# A helical minibinder against a bacterial Aha1-like domain

The starting design was a 65-residue, three-helix minibinder that lay with its second helix against a bacterial Activator of Hsp90 ATPase homologue 1/2-like C-terminal domain-containing protein.

Target sequence: MIDGGRTDRAERFIATSPEEVWAAQTDPDRLVRWLPPDDATMEVLAFDPTPGGAYRLRLTFTETGVGKTQADTDEVHGRFVALDEPTRIVQEVDFVSTDDAYAGTMCMTWDHIAAAGGTKVSVTAKNVPPGIDRAVHEAALASSLAKLAAEVGG

Starting binder sequence: MKKLIKKFLKELAEEFAINPLALFALQRKFRKFEKNNDGDSEESKKKLERLMKRFLKKFKEARKQ

Folding the sequences together gives this model.
Amino acid sequence: MIDGGRTDRAERFIATSPEEVWAAQTDPDRLVRWLPPDDATMEVLAFDPTPGGAYRLRLTFTETGVGKTQADTDEVHGRFVALDEPTRIVQEVDFVSTDDAYAGTMCMTWDHIAAAGGTKVSVTAKNVPPGIDRAVHEAALASSLAKLAAEVGG
Amino acid sequence: MKKLIKKFLKELAEEFAINPLALFALQRKFRKFEKNNDGDSEESKKKLERLMKRFLKKFKEARKQ
């Protein structure tokens, strides 16, 4: 039984086809342009967009003023669960931590619903580590949709 | 200390449209800071404020580009 009353979500109308949105999310050469934050670059270490396929991303952030040569990196590990081209992507993201508030496997669902003049893109996250603030996470999800829209011209 | 960090992240997200990957990385960095510092000491609060200022500066610089 999952006590999962929390669903973090964002949605945005993007003035392009569902197929174009899909392509921006499933091509690693495109992902590196829009998915990382502005203060980081991203490497795609593994990317198998099929059910059960792995994805692993490495982010390298701009130094935070320490003046050292050590890279400030973080990795995202997860897997694809379902892909219904061009309408739906389901992914899991693994959070490893000794603090239960920041651990677990988050499930993200992207829906691309055709509408007049474009696509309504929705992202929902379930089983979000409870230490991550819902309002902050929803704002962050909305920011990702804005960057996706910019990548695809809509 | 947790309340200060929570407030900072909310303010940062409101001002700088941070994305989920940046959010998760910041959460991990602040958790490490909390583990390494006495959360209620004046010294720790000053260290936290300096760290927050450095992150704020980095986000401001990234936005300009």

Every structure and verdict on binding here came from computation, not from experiment.

Early in helix 2, binder Pro20, Leu21, Leu23 and Phe24 met a largely nonpolar target surface that included Leu35, Leu59, Phe95, Met106, Val136 and Leu141. Farther along, binder Arg28 and Lys29 formed salt bridges with target Asp74 and Asp72, respectively. Helix 1 touched target Val136, while helix 3 rested against the target loops bearing Asp38, Asp39 and Thr64.

All mutations were in the binder. Each variant was made from, and compared with, the best design so far, called the incumbent.

## 1. p.Arg28Leu

The helix 2 mutation p.Arg28Leu scored below the starting design. Arginine had paired with target Asp74, which leucine cannot do. The variant could not be placed reliably, so the missing salt bridge was only an inferred cause.

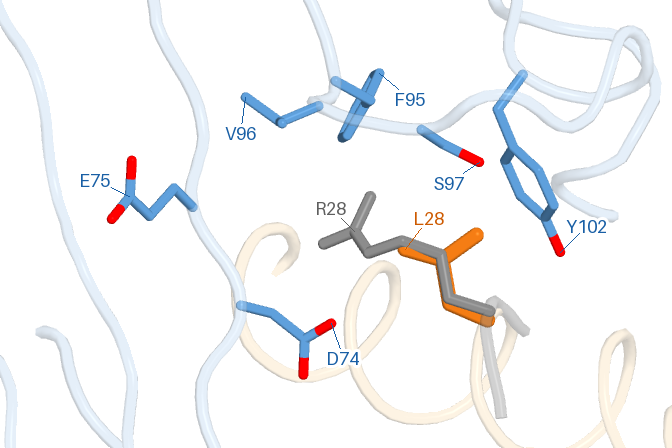
Close-up of p.Arg28Leu, with the old side chain gray, the new one orange, and target residues including Asp74, Ser97 and Tyr102 blue. Here and below, any dashes link polar atoms that lie close in one sampled model; the text counts only contacts that most of the models share.

## 2. p.Phe24Leu and p.Arg54Phe

Together, p.Phe24Leu and p.Arg54Phe gave a large predicted loss. Binder Phe24 had nestled among target Phe95, Met106, Ile132 and His137, while binder Arg54, in helix 3, touched target Thr64. Leucine may have underfilled the pocket, but no dependable pose emerged and neither mutation was tested alone.

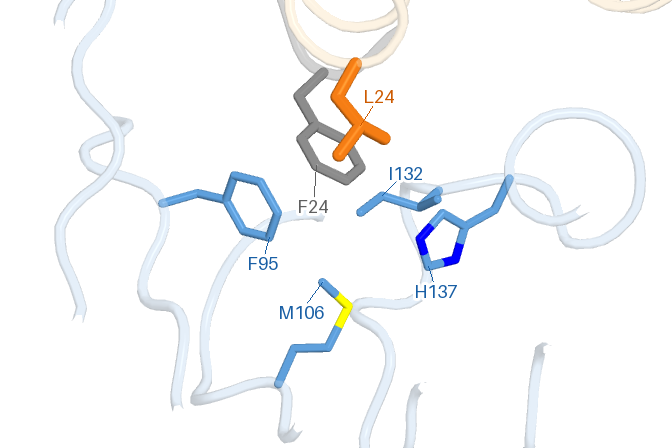
The p.Phe24Leu site amid target Phe95, Met106, Ile132 and His137.

## 3. p.Arg28Gln and p.Ala62Phe

The variant carrying p.Arg28Gln and p.Ala62Phe scored below the incumbent. In a shifted pose, glutamine replaced the salt bridge with hydrogen bonds to target Asp74 and Ser97. Binder Phe62 met target Asp38 and Asp39, as alanine had. Losing the charge at position 28 was again a plausible cost, though the added ring could have contributed.

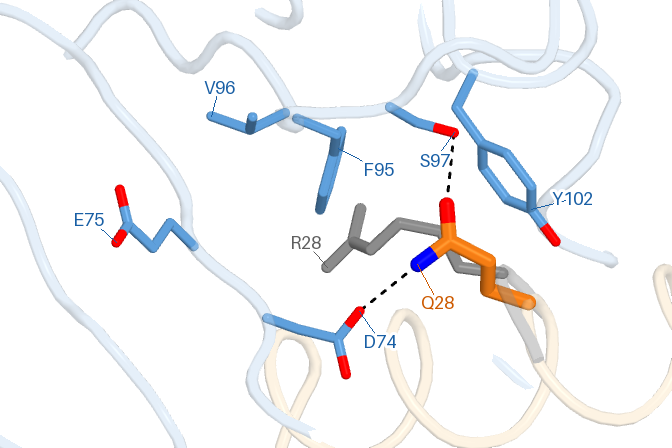
The p.Arg28Gln site with target Asp74, Ser97 and Tyr102.

## 4. p.Leu23Ile and p.Lys29Glu

A predicted loss followed p.Leu23Ile and p.Lys29Glu. The leucine had lain against target Val136 and His137, and the lysine had paired with target Asp72. The new arrangement was uncertain; either repulsion between acids or a poorly fitting branched side chain could have been responsible.

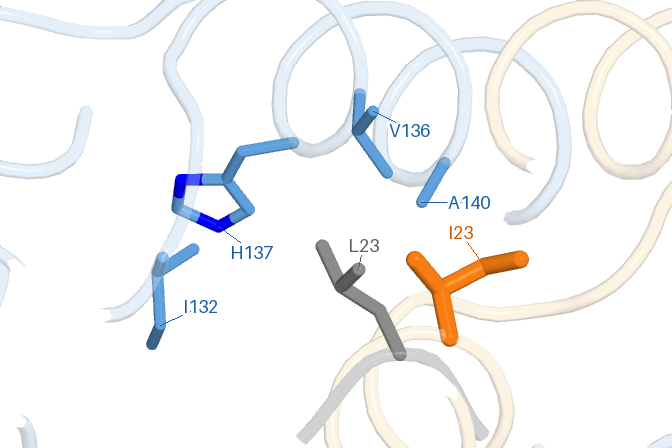
The p.Leu23Ile site beside target Val136, His137 and Ala140.

## 5. p.Ala17Val

In the loop before helix 2, p.Ala17Val scored below the incumbent. Alanine's backbone had hydrogen-bonded to target Ser143, whereas valine merely rested against it. The bulkier residue may have disturbed the loop geometry that allowed the bond.

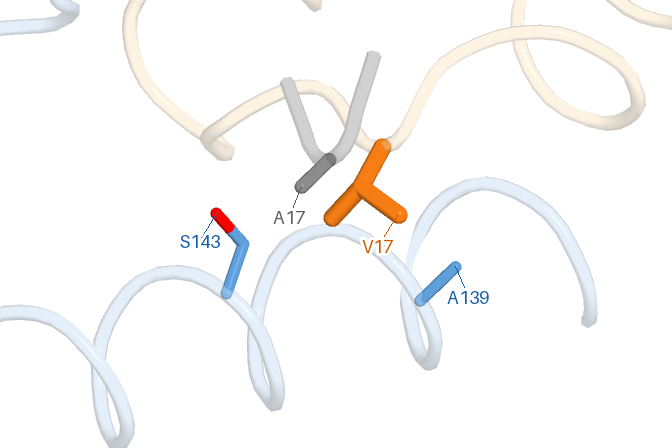
The p.Ala17Val site near target Ala139 and Ser143.

## 6. p.Ala13Ser and p.Arg31Lys

Combining p.Ala13Ser with p.Arg31Lys brought a predicted loss. Binder Ala13, in helix 1, had only grazed target Val136 and Ala139, and binder Arg31 had leaned on target Tyr102. Lysine lacks the flat guanidinium group that suits an aromatic neighbor, but without a trustworthy pose the cause stayed open.

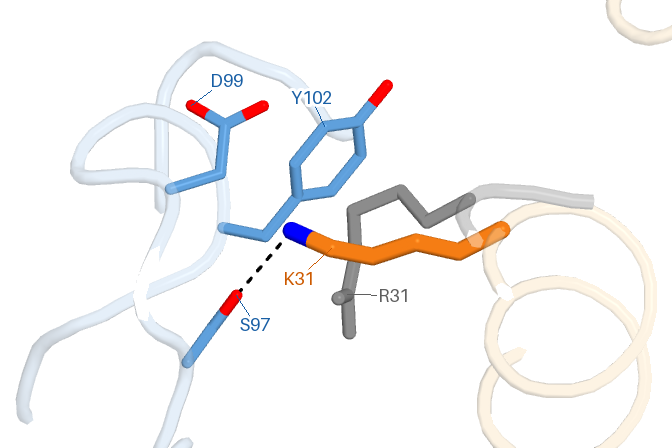
The p.Arg31Lys site with target Ser97, Asp99 and Tyr102.

## 7. p.Ala22Glu

The helix 2 mutation p.Ala22Glu scored above the starting design, and this variant became the incumbent. Glutamate kept alanine's contact with target Pro37 but brought a like charge near target Asp39, and several contacts elsewhere disappeared. The contacts did not explain the predicted gain.

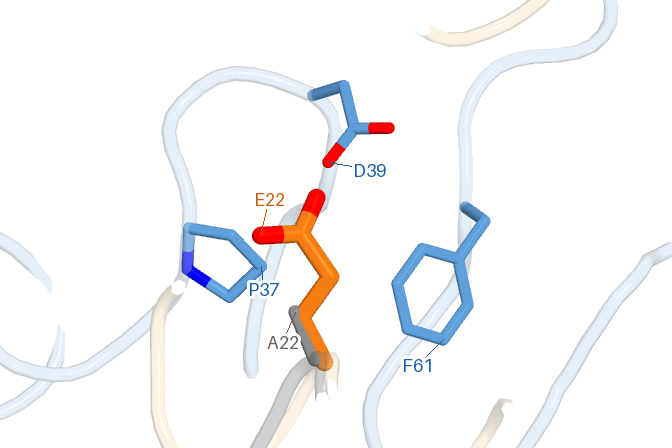
The p.Ala22Glu site beside target Pro37, Asp39 and Phe61.

## 8. p.Ala13Asp

A large predicted loss came with p.Ala13Asp. In the incumbent, binder Ala13 sat against target Val136. The variant had no reliable placement, but pressing a carboxylate against that nonpolar side chain would probably strip it of water without supplying a partner.

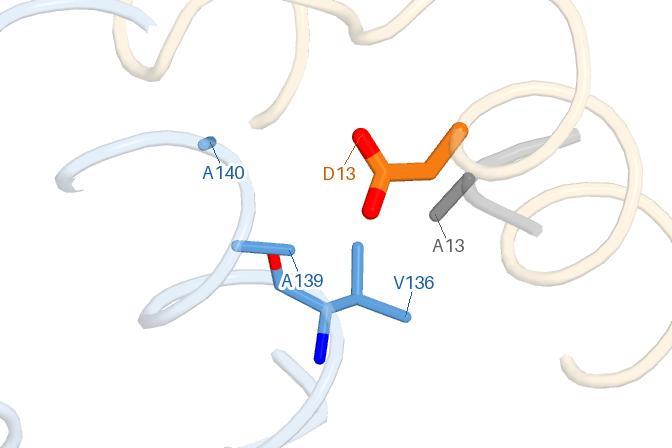
The p.Ala13Asp site facing target Val136, Ala139 and Ala140.

## 9. p.Lys35Glu

Late in helix 2, p.Lys35Glu produced a predicted gain and was carried forward. Lysine had made no lasting target contact, whereas glutamate hydrogen-bonded to target Thr98, plausibly securing this end of the helix. Binder Lys58 also gained a hydrogen bond to the backbone of target Thr62, while binder Arg31 lost one to target Ser97.

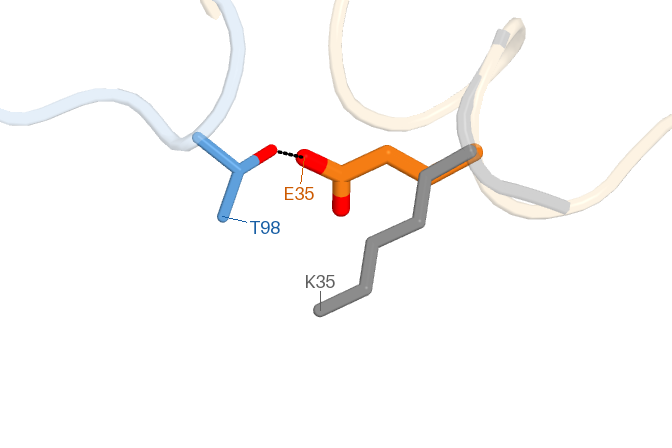
The p.Lys35Glu site with target Thr98.

## 10. p.Pro20Ala, p.Leu21Asp and p.Lys58Thr

With p.Pro20Ala, p.Leu21Asp and p.Lys58Thr, the variant scored far below the incumbent. The proline had touched target Ala140, Leu141 and Ser144, the leucine target Leu35 and Leu59, and the lysine target Thr62 and Asp72. No convincing pose remained. An acid among leucines was a likely liability, though inseparable from the other mutations.

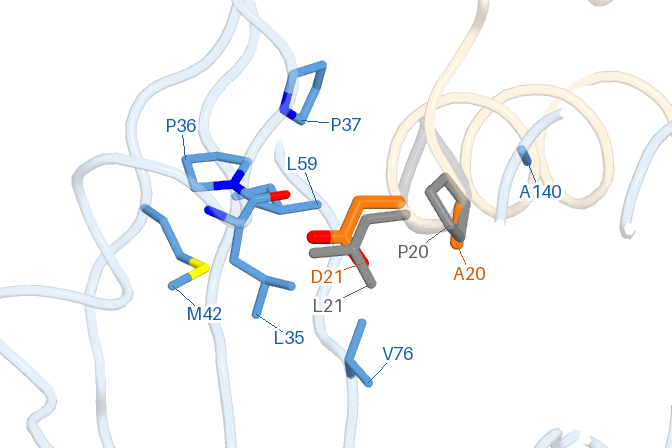
The p.Leu21Asp and p.Pro20Ala sites, laid onto the earlier design's pose, with target Leu35, Leu59 and Ala140.

## 11. p.Glu22Gln and p.Gln27Ile

The pair p.Glu22Gln and p.Gln27Ile scored below the incumbent. Binder Gln22 replaced the like-charge approach to target Asp39 with a hydrogen bond, and binder Ile27 reached target Ile132 while retaining target Tyr102. Both changes looked chemically favorable, leaving the result unexplained.

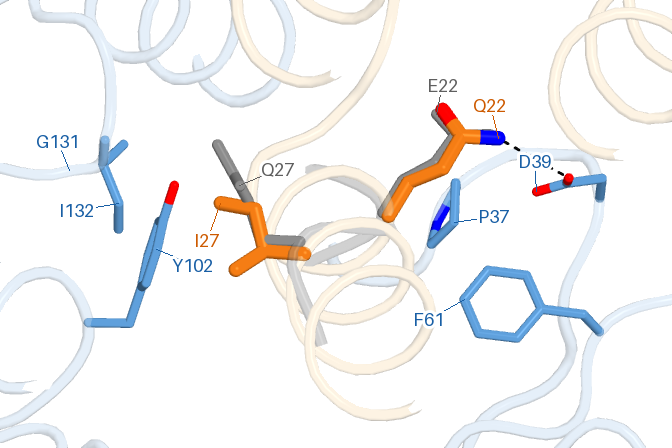
The p.Glu22Gln and p.Gln27Ile sites with target Pro37, Asp39, Tyr102 and Ile132.

## 12. p.Lys58Arg

In helix 3, p.Lys58Arg scored about level with the incumbent and was not adopted. Arginine kept the salt bridge to target Asp72, added one to target Asp39 and touched target Phe61, but gave up the bond to the target Thr62 backbone. These changes may have offset one another.

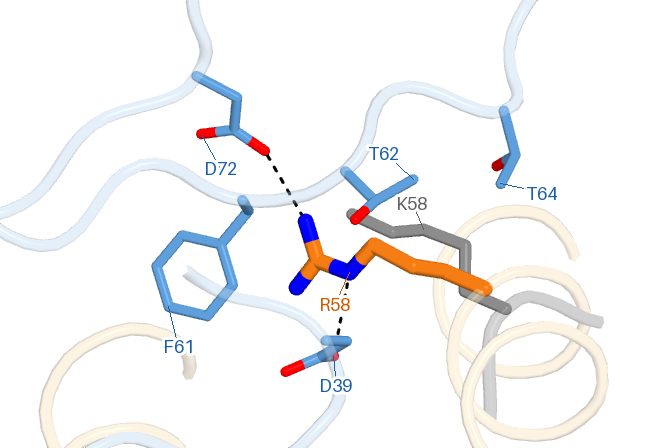
The p.Lys58Arg site among target Asp39, Phe61, Thr62 and Asp72.

## 13. p.Leu21Met

On its own, p.Leu21Met gave a predicted loss. Methionine preserved leucine's contacts with target Leu35 and Leu59 and extended to target Met42. The contacts offered no clear reason, although ordering a more flexible side chain may have carried a cost in this setting.

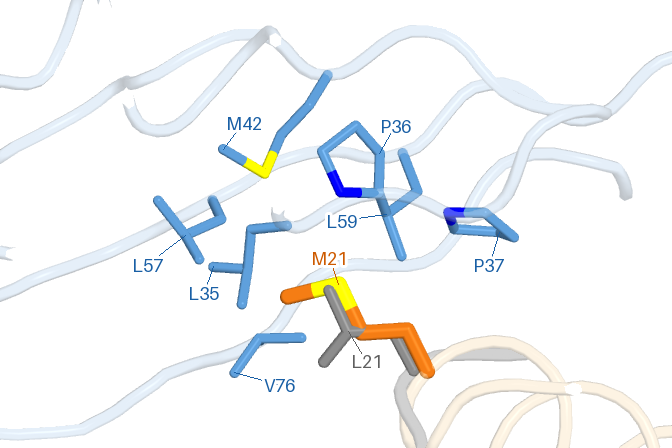
The p.Leu21Met site amid target Leu35, Met42 and Leu59.

## 14. p.Phe24Tyr and p.Lys58Arg

Joining p.Phe24Tyr to p.Lys58Arg yielded a predicted gain, and both were kept. Tyrosine retained phenylalanine's neighbors and added a hydrogen bond to target His137, while arginine again bridged target Asp39 and Asp72. Since p.Lys58Arg alone had changed little, the tyrosine probably made the difference, its ring filling the pocket while its hydroxyl offered a polar partner.

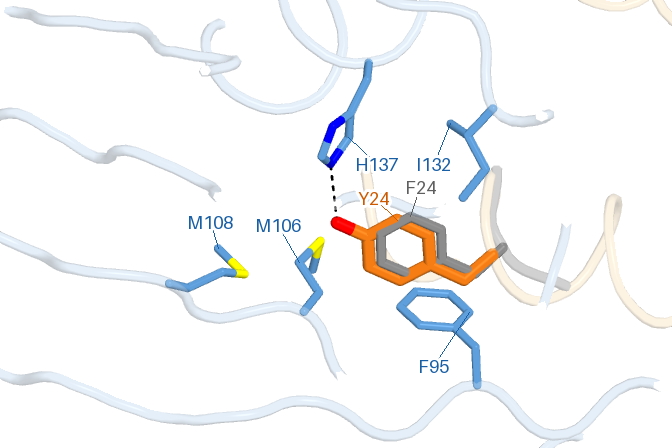
The p.Phe24Tyr site with target Phe95, Met106, Ile132 and His137.

## 15. p.Ile18Ser and p.Arg28Asn

The variant with p.Ile18Ser and p.Arg28Asn scored far below the incumbent. Serine kept the loop's backbone bond to target Ser143 but lost contact with target Ala140. Asparagine bonded to the backbone of target Val96 instead of pairing with target Asp74, and the bridge from binder Lys29 to target Asp72 also vanished. This again suggested a need for Arg28, without isolating it.

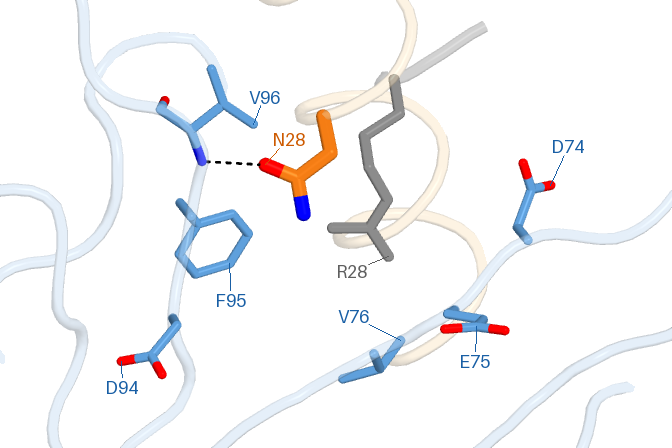
The p.Arg28Asn site near target Asp74, Glu75 and Val96.

## 16. p.Asn19Ser, p.Pro20Phe and p.Leu21Met

A predicted gain accompanied p.Asn19Ser, p.Pro20Phe and p.Leu21Met, and all three entered the incumbent. Serine surrendered asparagine's hydrogen bond to the target Leu35 backbone and only skimmed the surface. Phenylalanine kept proline's neighbors and also reached target Leu35, Met108 and Trp110. Its backbone, which has the amide hydrogen that proline lacks, bonded to target Ala140 and Ser144. Methionine added target Pro37 and Val76 to leucine's contacts. Fuller nonpolar burial and the backbone bonds plausibly helped, but the credit belonged to the set.

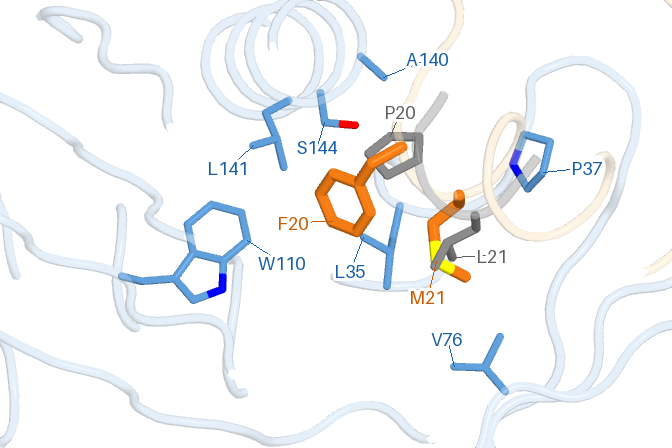
The p.Pro20Phe and p.Leu21Met sites with target Leu35, Val76, Trp110, Ala140 and Ser144.

## 17. p.Phe20Pro and p.Met21Leu

The reversions p.Phe20Pro and p.Met21Leu, which left binder Ser19 in place, scored below the incumbent. Proline lost the backbone bonds and the reach to target Leu35, Met108 and Trp110, and leucine lost target Pro37. Serine alone therefore did not reproduce the preceding gain. Because p.Leu21Met by itself had been unfavorable, binder Phe20 seemed the likelier contributor, perhaps in cooperation with the methionine.

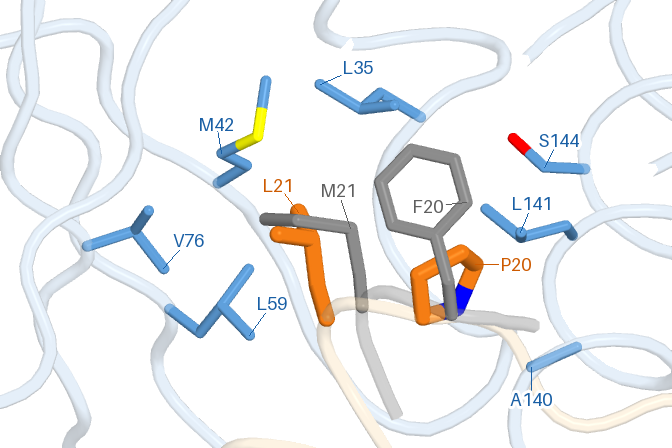
The p.Phe20Pro and p.Met21Leu sites among target Leu35, Leu59, Ala140 and Leu141.

## 18. p.Phe16Gly, p.Gln27Ile and p.Arg31Ser

Introducing p.Phe16Gly, p.Gln27Ile and p.Arg31Ser led to a predicted loss. Binder position 16 had no steady target contact before or after, though glycine may have loosened helix 1. Isoleucine kept glutamine's contacts with target Tyr102 and Ile132, and serine stayed against target Tyr102 while bonding to target Ser97. Elsewhere, binder Ile18 lost its bond to target Ser143, and binder Arg63 its bridge to target Asp38. No single cause could be assigned.

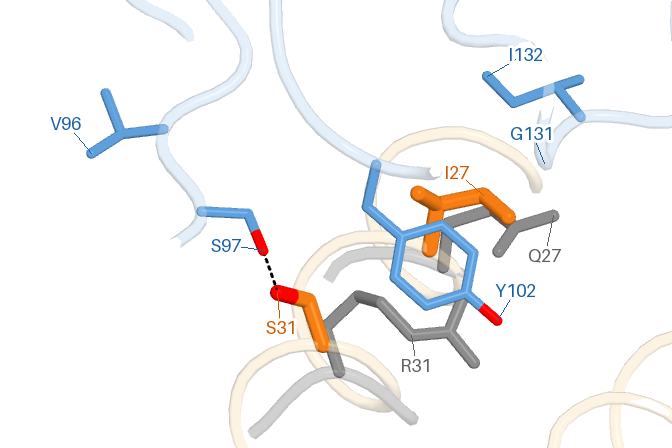
The p.Gln27Ile and p.Arg31Ser sites with target Ser97, Tyr102 and Ile132.

## What the target favored

Variant 16 was the best overall, carrying p.Asn19Ser, p.Pro20Phe, p.Leu21Met, p.Ala22Glu, p.Phe24Tyr, p.Lys35Glu and p.Lys58Arg. It scored far above the starting design, and its interface was predicted with confidence.

Final binder sequence: MKKLIKKFLKELAEEFAISFMELYALQRKFRKFEENNDGDSEESKKKLERLMKRFLKRFKEARKQ

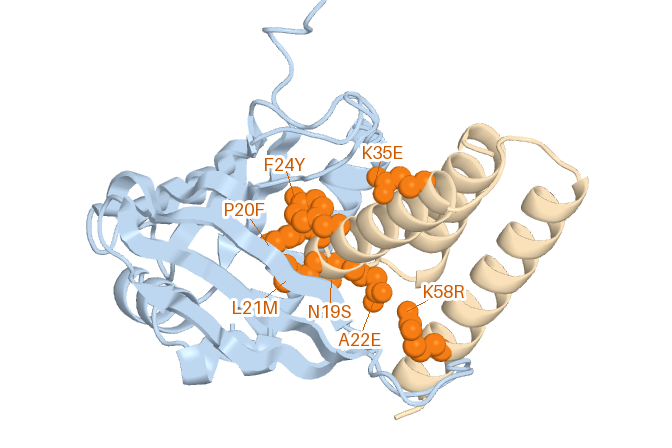
The whole final complex, with the target pale blue, the binder pale orange and side chains that differ from the start as orange spheres.

The predictions favored a nonpolar core early in binder helix 2. Phenylalanine at position 20 reached toward target Trp110 and was favored together with methionine at 21 and serine at 19. Leucine at 23 covered target Val136, and position 24 was best served by an aromatic ring able to hydrogen-bond to target His137.

Around that core, the predictions favored positive side chains facing the target's acids: most clearly binder Arg28 at target Asp74, and more tentatively binder Lys29 and a basic residue at 58 near target Asp72. Glutamate was preferred at binder position 35, beside target Thr98, and at 22, for reasons the contacts did not reveal.

The predictions disfavored neutral replacements for binder Arg28, aspartate at 13 and valine at 17, as well as combinations that put an acid at 21 or 29, leucine at 24 or isoleucine at 27. Extra contacts alone did not ensure a predicted gain.